# Side-chain swaps in a minibinder against ribosomal protein uS8c

The target is small ribosomal subunit protein uS8c from Tetradesmus obliquus.

Target sequence: MVNDTISDMLTRIRNASMVKKSTVLIPFTKMNQKIAQILEKEGFIQSFFLEEDSKMLVLKFKYRSKKTSNAKTKESCITNLKRISKPGLRIYTNSQDIPRVLGGAGILILSTSVGILTDREARALGVGGEILCSIW

Starting binder sequence: DSELIKALKELAKFLNVIEIITLLAEFFSIAGKYMSPKERKEMLRAFEEMIDEAAERELEAQQ

Here is the predicted structure of the unmutated complex.
Amino acid sequence: MVNDTISDMLTRIRNASMVKKSTVLIPFTKMNQKIAQILEKEGFIQSFFLEEDSKMLVLKFKYRSKKTSNAKTKESCITNLKRISKPGLRIYTNSQDIPRVLGGAGILILSTSVGILTDREARALGVGGEILCSIW
Amino acid sequence: DSELIKALKELAKFLNVIEIITLLAEFFSIAGKYMSPKERKEMLRAFEEMIDEAAERELEAQQ
């Protein structure tokens, strides 16, 4: 089906948030579910659940108000989503070399020997791994 | 900043966030074992500045 299910997830999220949808449907994989858990925990989405009959993750977006001179509008809590490690070019790092993004306002999601972690969690546990994607 | 850091920062002006993170991973893979803890910290901080500057450029370009 798709060669990179993480990239597909990120594209679906980006497209849905650009048009201010309330939810997005993501095909289920264990990896995508773990990424959704991190997005919820870090405050980038409001919630998610797995629709068992369709095998789809349903992510509920979080929007924040922004003030303009004319009116209040909504903007997505997710500004950017980037796939870092790709099939054909995997990117790995040691725990001591994991960078902070935007002073901590952004996150990196890593695949480590102990699971899927944020950069903060990976540094705290002293584990490195493959850098899957970045969110800010 | 060392001469190496200055050179990397000049290069980073032409790189996006993904490319800078890739460069960071390759740099530490090759050179990390030859660096003191202080040198490693300084280099990581330099890469973080490069990443943040690239992220700011991407945000400005989305206007």

All structures and effects on binding are computed predictions, not measurements.

## The face along target loop residues 96 to 102

Trial 1 swaps F to W at binder position 28, R to Y at position 40 and L to Y at position 44, which is predicted to weaken binding greatly. In the starting design, binder F28 rests on target D97, binder R40 hydrogen bonds to target Q96, and binder L44 lies against target D97 and P99. The variant cannot be placed reliably on the target. The bulky rings may crowd this loop, but no single swap can be blamed. The starting design remains the parent sequence, the best design so far and the basis of the next trial.

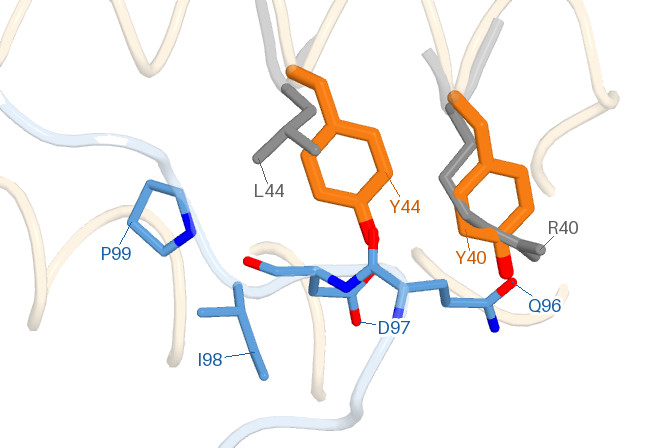
L to Y at position 44 and R to Y at position 40 are overlaid on the parent pose, with old side chains gray, new ones orange and target Q96, D97, I98 and P99 blue. Each close-up shows one of several predicted models, with close polar atoms joined by dashes; the text goes by what most predictions agree on, which may be fewer bonds.

In trial 2, the variant with R to Q at position 40 and I to T at position 51 is predicted to bind far less avidly than the parent sequence. Binder I51 normally covers target P99 and V101, and the variant finds no convincing placement. The smaller, more polar T may cover that nonpolar patch poorly, although losing binder R40 could also matter.

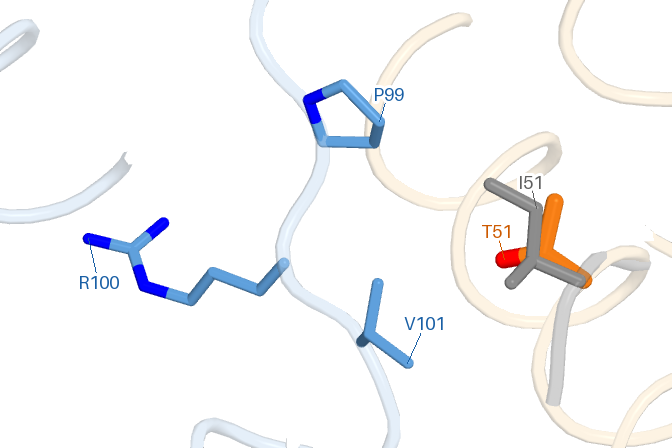
I to T at position 51 is overlaid on the parent pose beside target P99, R100 and V101.

Trial 3 swaps only L to N at position 44, and the binder is expected to stick much less tightly. No dependable pose emerges. In this background, N apparently cannot replace the packing of L against target D97 and P99.

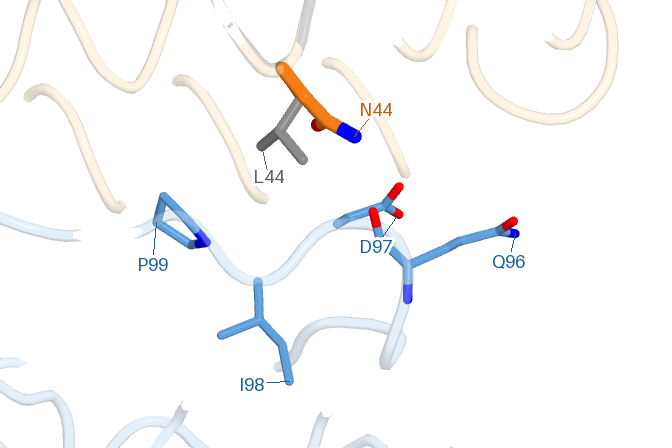
L to N at position 44 is overlaid on the parent pose near target Q96, D97 and P99.

## The target strands and the neighboring loops

Trial 4 combines T to I at position 22, E to Y at position 48 and L to I at position 59, which according to the structural model sharply decreases binding. In the parent sequence, binder T22 touches target I91, and binder L59 meets target T79 and W136. Binder E48 lies along target P99 and R100 and hydrogen bonds to the latter's backbone. Losing that bond may contribute, but the variant's placement is too uncertain to tell.

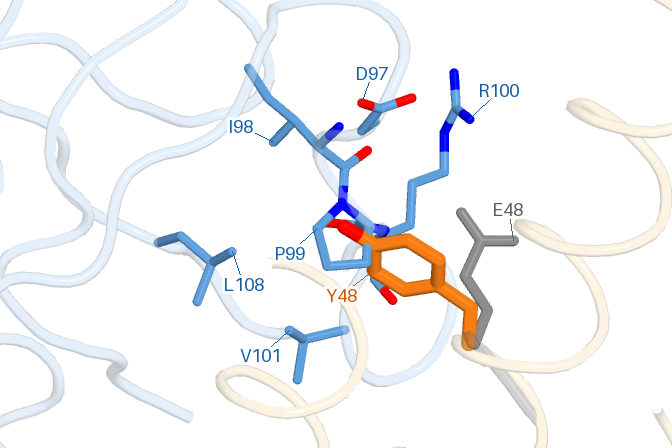
E to Y at position 48 is overlaid on the parent pose near target I98, P99, R100 and V101.

In trial 5, T to I at position 22 alone is predicted to render the binder more potent at binding the target. Both side chains touch target I91, and the fully nonpolar I probably suits that hydrophobic partner better. The gain comes although binder R40 loses its hydrogen bond to target Q96, and it suggests that trial 4 suffers from its other swaps or from the combination. I22 enters the parent sequence.

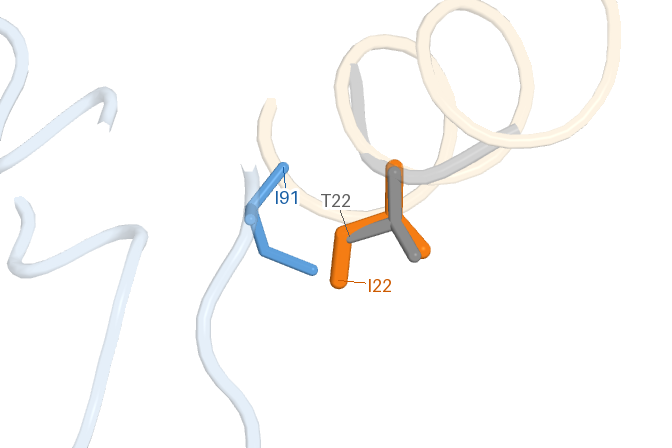
T to I at position 22 is shown against target I91.

Trial 6 swaps F to E at position 28, I to L at position 51 and L to R at position 59, with little predicted effect on binding. The binder, however, sits differently. Position 28 leaves target D97 for T79 and N80, hydrogen bonding to target N80 and W136. Binder L51 has no lasting contact, and position 59 moves from target T79 to graze target G88 and L89. The result therefore says little about these swaps in the original arrangement, and they are not kept.

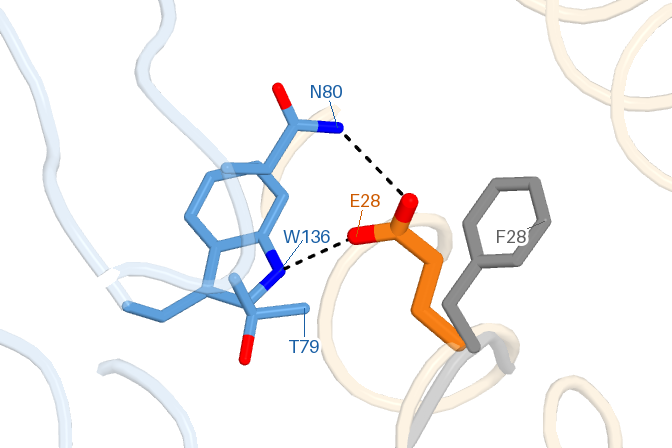
F to E at position 28 is shown near target T79, N80 and W136, with the old binder overlaid on the new pose.

In trial 7, the variant with L to Y at position 24 is predicted to bind less avidly than the parent sequence. Y keeps the contact that L makes with target P99, reaches target D97, and hydrogen bonds to its backbone and to target T93. Meanwhile binder R40 comes away from target Q96. The added bonds may not repay the cost of fitting a large ring here, and L24 stays.

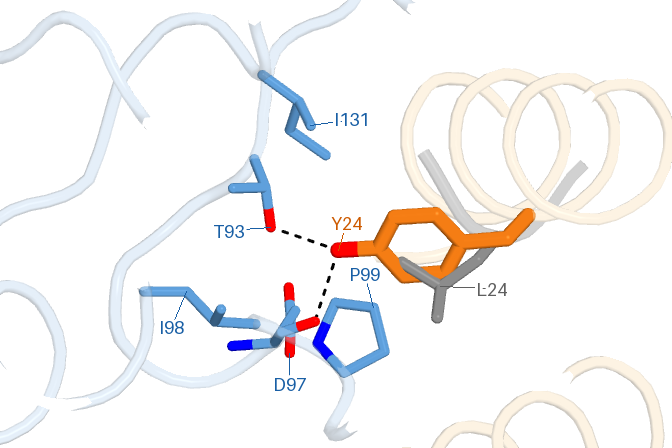
L to Y at position 24 is shown among target T93, D97, I98, P99 and I131.

Trial 8 swaps I to T at position 18, which is expected to make the binder stick more tightly. I touches target K82 and I84, whereas T touches only I84. Elsewhere, binder E58 and L59 gain contact with target W136. A smaller side chain on the binder's second helix may let the end of its third helix settle against that ring. T18 is carried forward.

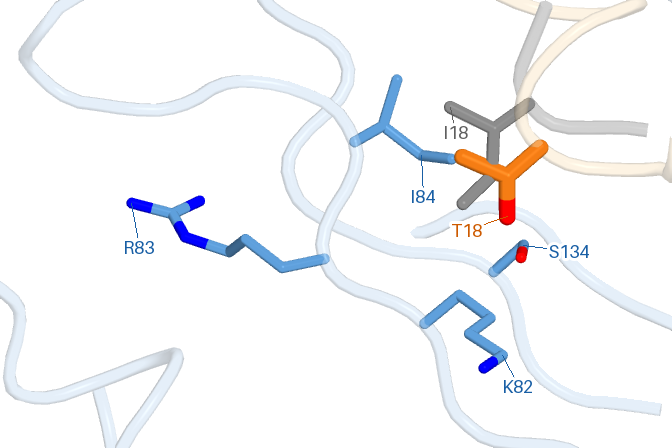
I to T at position 18 is shown with target K82, R83, I84 and S134.

Trial 9 pairs F to M at position 28 with L to I at position 59, and in the structural model this increases binding. M keeps the contact of F with target D97, while binder I59 retains target W136 and gives up target T79. A flexible M may fit the loop better, or I may sit better on the ring, but the trial does not separate them. Both join the parent sequence.

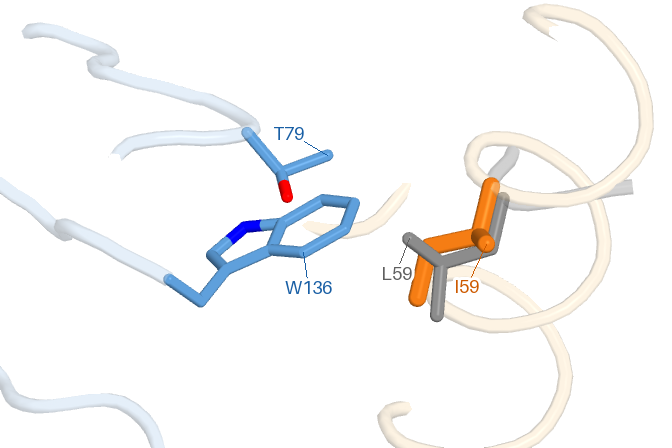
L to I at position 59 is shown beside target T79 and W136.

## Contacts at target I91, V101 and W136

In trial 10, I to V at position 22 leaves the binder with about the same predicted binding potency. V still reaches target I91, so the extra carbon of I seems dispensable. The parent sequence keeps I22.

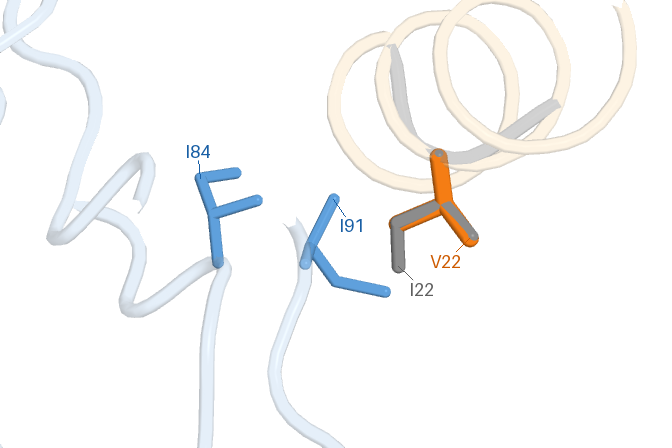
I to V at position 22 is shown with target I84 and I91.

In trial 11, I to Q at position 51 greatly weakens predicted binding. Q trades packing on target P99 and V101 for hydrogen bonds to the backbone of target R100 and L102. Other contacts shift as well: binder I21 moves from target I84 to P99 and L108, binder I22 loses target I91, and binder L44 loses target P99. A nonpolar residue at position 51 appears to keep the wider interface in register, and the swap is dropped.

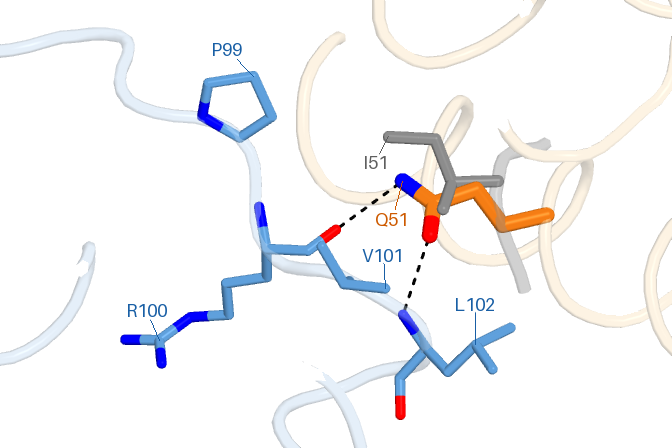
I to Q at position 51 is shown against target P99, R100, V101 and L102.

In trial 12, the variant with E to M at position 58 is predicted to bind about as well as the parent sequence. E hydrogen bonds to target N80 and leans on target W136, while M rests against both without the bond. The added packing may offset the lost polar contact. E58 is retained.

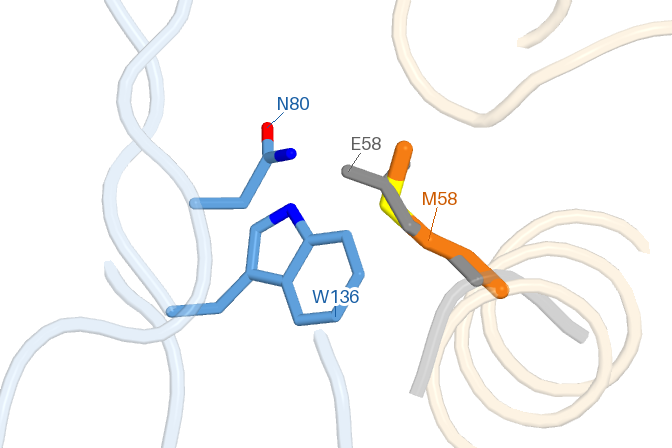
E to M at position 58 is shown beside target N80 and W136.

Trial 13 swaps I to L at position 22, and the binder is expected to hold the target less tightly. Both residues touch target I91, so the contacts alone do not explain the loss. Taken with the results for T and V, it suggests a preference for a side chain that is both nonpolar and branched at the beta carbon. L lacks that branch, and T has it but is polar. The swap is not kept.

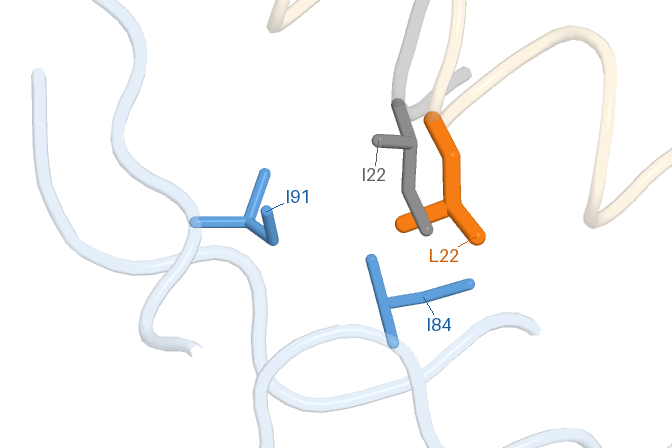
I to L at position 22 is shown with target I84 and I91.

## Around target D97 and R100

Trial 14 swaps L to D at position 44 and E to D at position 56, which strongly decreases modelled binding. Position 56 has no stable contact in either form. Binder D44 gives up target D97 and P99 and only brushes target Q96. Binder E48 also loses target P99 and its bond to the target R100 backbone, and binder I21 loses target I84. Repulsion between binder D44 and target D97 is a plausible cause, though the swap is not tested alone. Neither swap is retained.

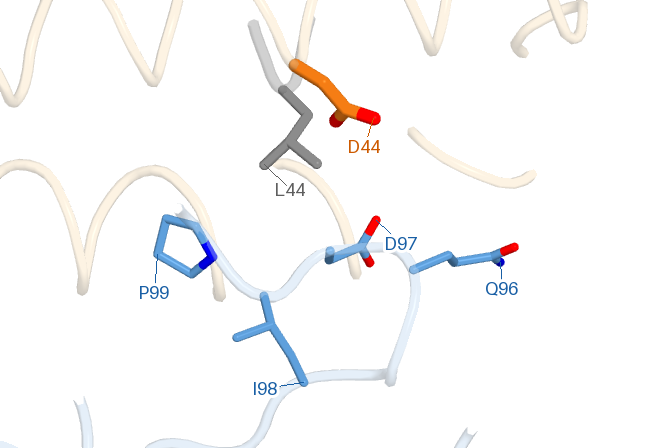
L to D at position 44 is shown near target Q96, D97, I98 and P99.

In trial 15, L to Y at position 24, E to K at position 48 and E to V at position 58 are predicted to render the binder far less potent at binding. Binder E48 forms a salt bridge and a backbone hydrogen bond with target R100, whereas K loses both and brings a like charge close. Binder V58 keeps target W136 but loses the bond to target N80. Binder Y24, already unfavorable alone, again bonds to the target D97 backbone, while binder L44 loses touch with that residue. Charge repulsion probably adds to the other costs, and the parent sequence stands.

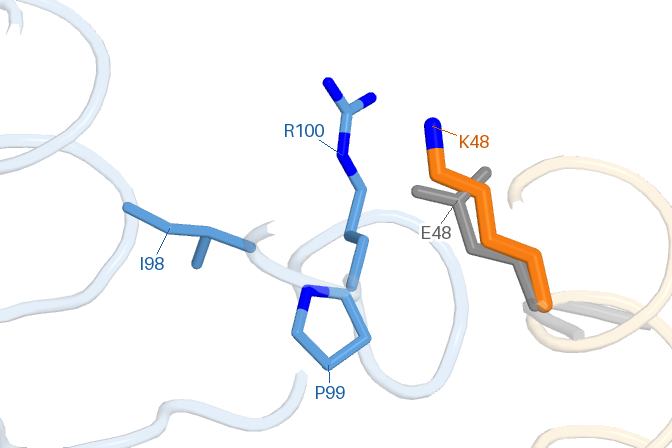
E to K at position 48 is shown beside target I98, P99 and R100.

Trial 16 swaps E to Q at position 26, L to K at position 44 and A to I at position 55, with essentially no effect on predicted binding. Position 26 still skims target I91, and position 55 still meets target L102 and W136. Binder K44 keeps target D97, loses target P99 and nears the like charge of target R123. Binder E58 gains a salt bridge with target K82, but binder E58 and I59 leave target W136, and binder I51 leaves target V101. Gains and losses may cancel, and the swaps are not adopted.

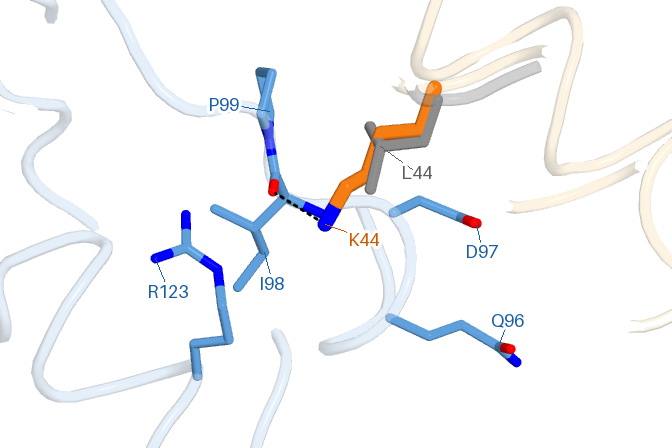
L to K at position 44 is shown with target Q96, D97, P99 and R123.

In trial 17, the variant with L to Q at position 24, L to N at position 44 and E to Y at position 48 is predicted to bind more avidly than the parent sequence. Binder Q24 keeps target P99 and adds a hydrogen bond to the target D97 backbone. Binder N44 releases target P99 but bonds to target D97 and the backbone of target Q96. Binder Y48 lies over target P99 and R100 without the salt bridge and hydrogen bond that E makes. Target P99 also gains binder I21 as a neighbor and loses binder I51.

N44 is strongly unfavorable alone in trial 3, and Y48 belongs to the unfavorable set in trial 4, so context evidently matters. Perhaps Y48 and I21 of the binder now cover target P99 well enough to free position 44 for polar bonds, though the swaps adopted since those trials may also help. All three swaps are carried forward, with none credited individually.

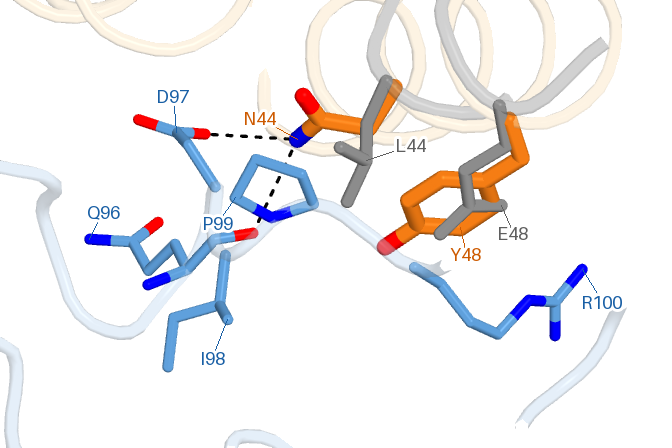
E to Y at position 48 and L to N at position 44 are shown along target Q96, D97, I98, P99 and R100.

## The target strand around I91 and Y92

Trial 18 swaps A to Y at position 25 and E to S at position 58, which is expected to make the binder stick less tightly. Binder A25 only grazes target I91, Y92, T93 and I131, while Y presses on target I91 and Y92. Binder Y48 gains a bond to the target I98 backbone, but binder S58, still touching target W136, loses the bond to target N80. Because M at position 58 gives up that bond without penalty, crowding at position 25 or reduced packing by the short S seems the likelier cause. Both swaps are dropped.

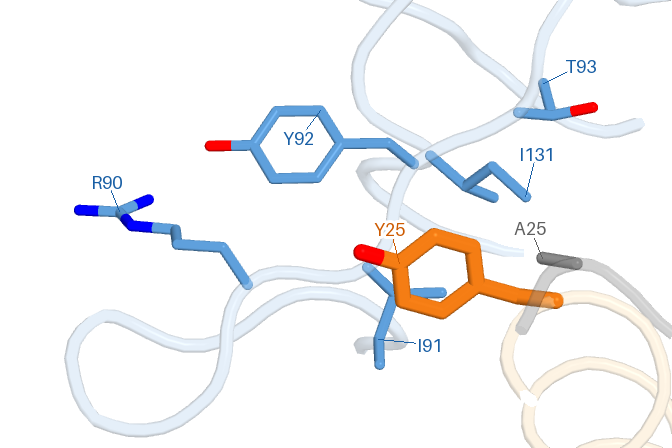
A to Y at position 25 is shown against target R90, I91, Y92, T93 and I131.

Trial 19 swaps I to V at position 22 in the current parent sequence, and according to the structural model binding is essentially unaffected. As in trial 10, either residue meets target I91, and I22 stays.

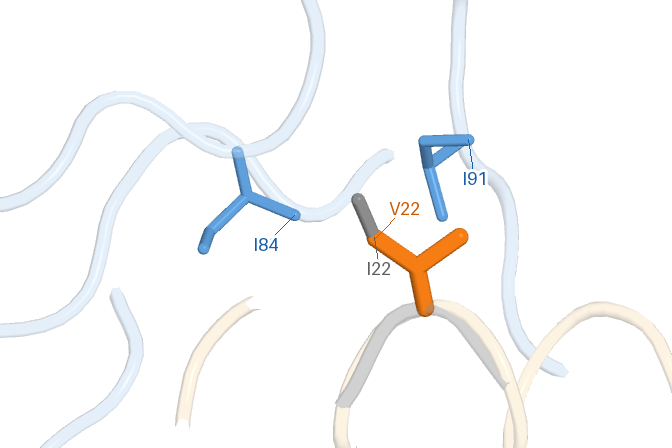
I to V at position 22 is shown beside target I84 and I91.

## The whole interface

The best design is the variant from trial 17, which has a confidently modelled interface and is predicted to bind far better than the starting design. It differs from the start in carrying T18, I22, Q24, M28, N44, Y48 and I59.

Final binder sequence: DSELIKALKELAKFLNVTEIIILQAEFMSIAGKYMSPKERKEMNRAFYEMIDEAAEREIEAQQ

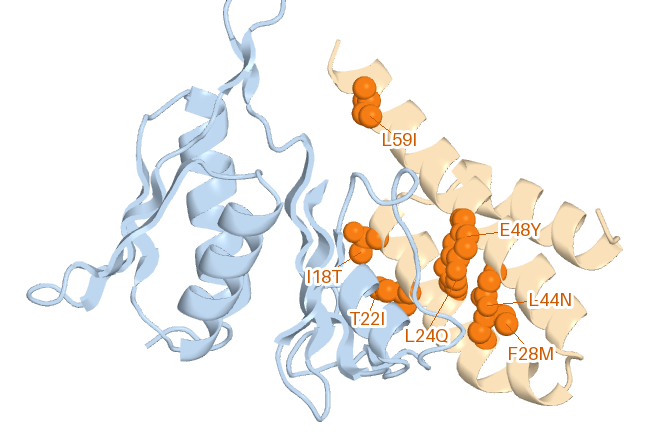
The final complex is shown with the target pale blue, the binder pale orange and the side chains that differ from the start as orange spheres.

The predictions favor a binder that covers the target's nonpolar patches with modest aliphatic side chains. Position 22 does best with I or V against target I91, and position 51 with I against target V101. Binder I21 spans target I84 and P99, while binder V17, A55, E58 and I59 gather around target W136. Position 18 prefers the smaller T to I, and position 58 accepts E or M.

Along the target loop, the predictions favor binder Q24, N44 and Y48 as a set, with the amides bonding around target Q96 and D97 and the ring covering target P99 and R100. Binder M28 rests on target D97, binder R40 bonds to target Q96 and D97, and binder D52, which is never varied, bonds to the target L102 backbone.

The predictions disfavor Q at position 51, L or T at position 22, Y at position 24 and N at position 44 alone in the starting design. Evidence from combined swaps also argues against an acid beside target D97, a base beside target R100 and possibly a large ring at position 25. New hydrogen bonds are not enough to improve predicted binding, and appear to help only when the surrounding nonpolar fit is preserved.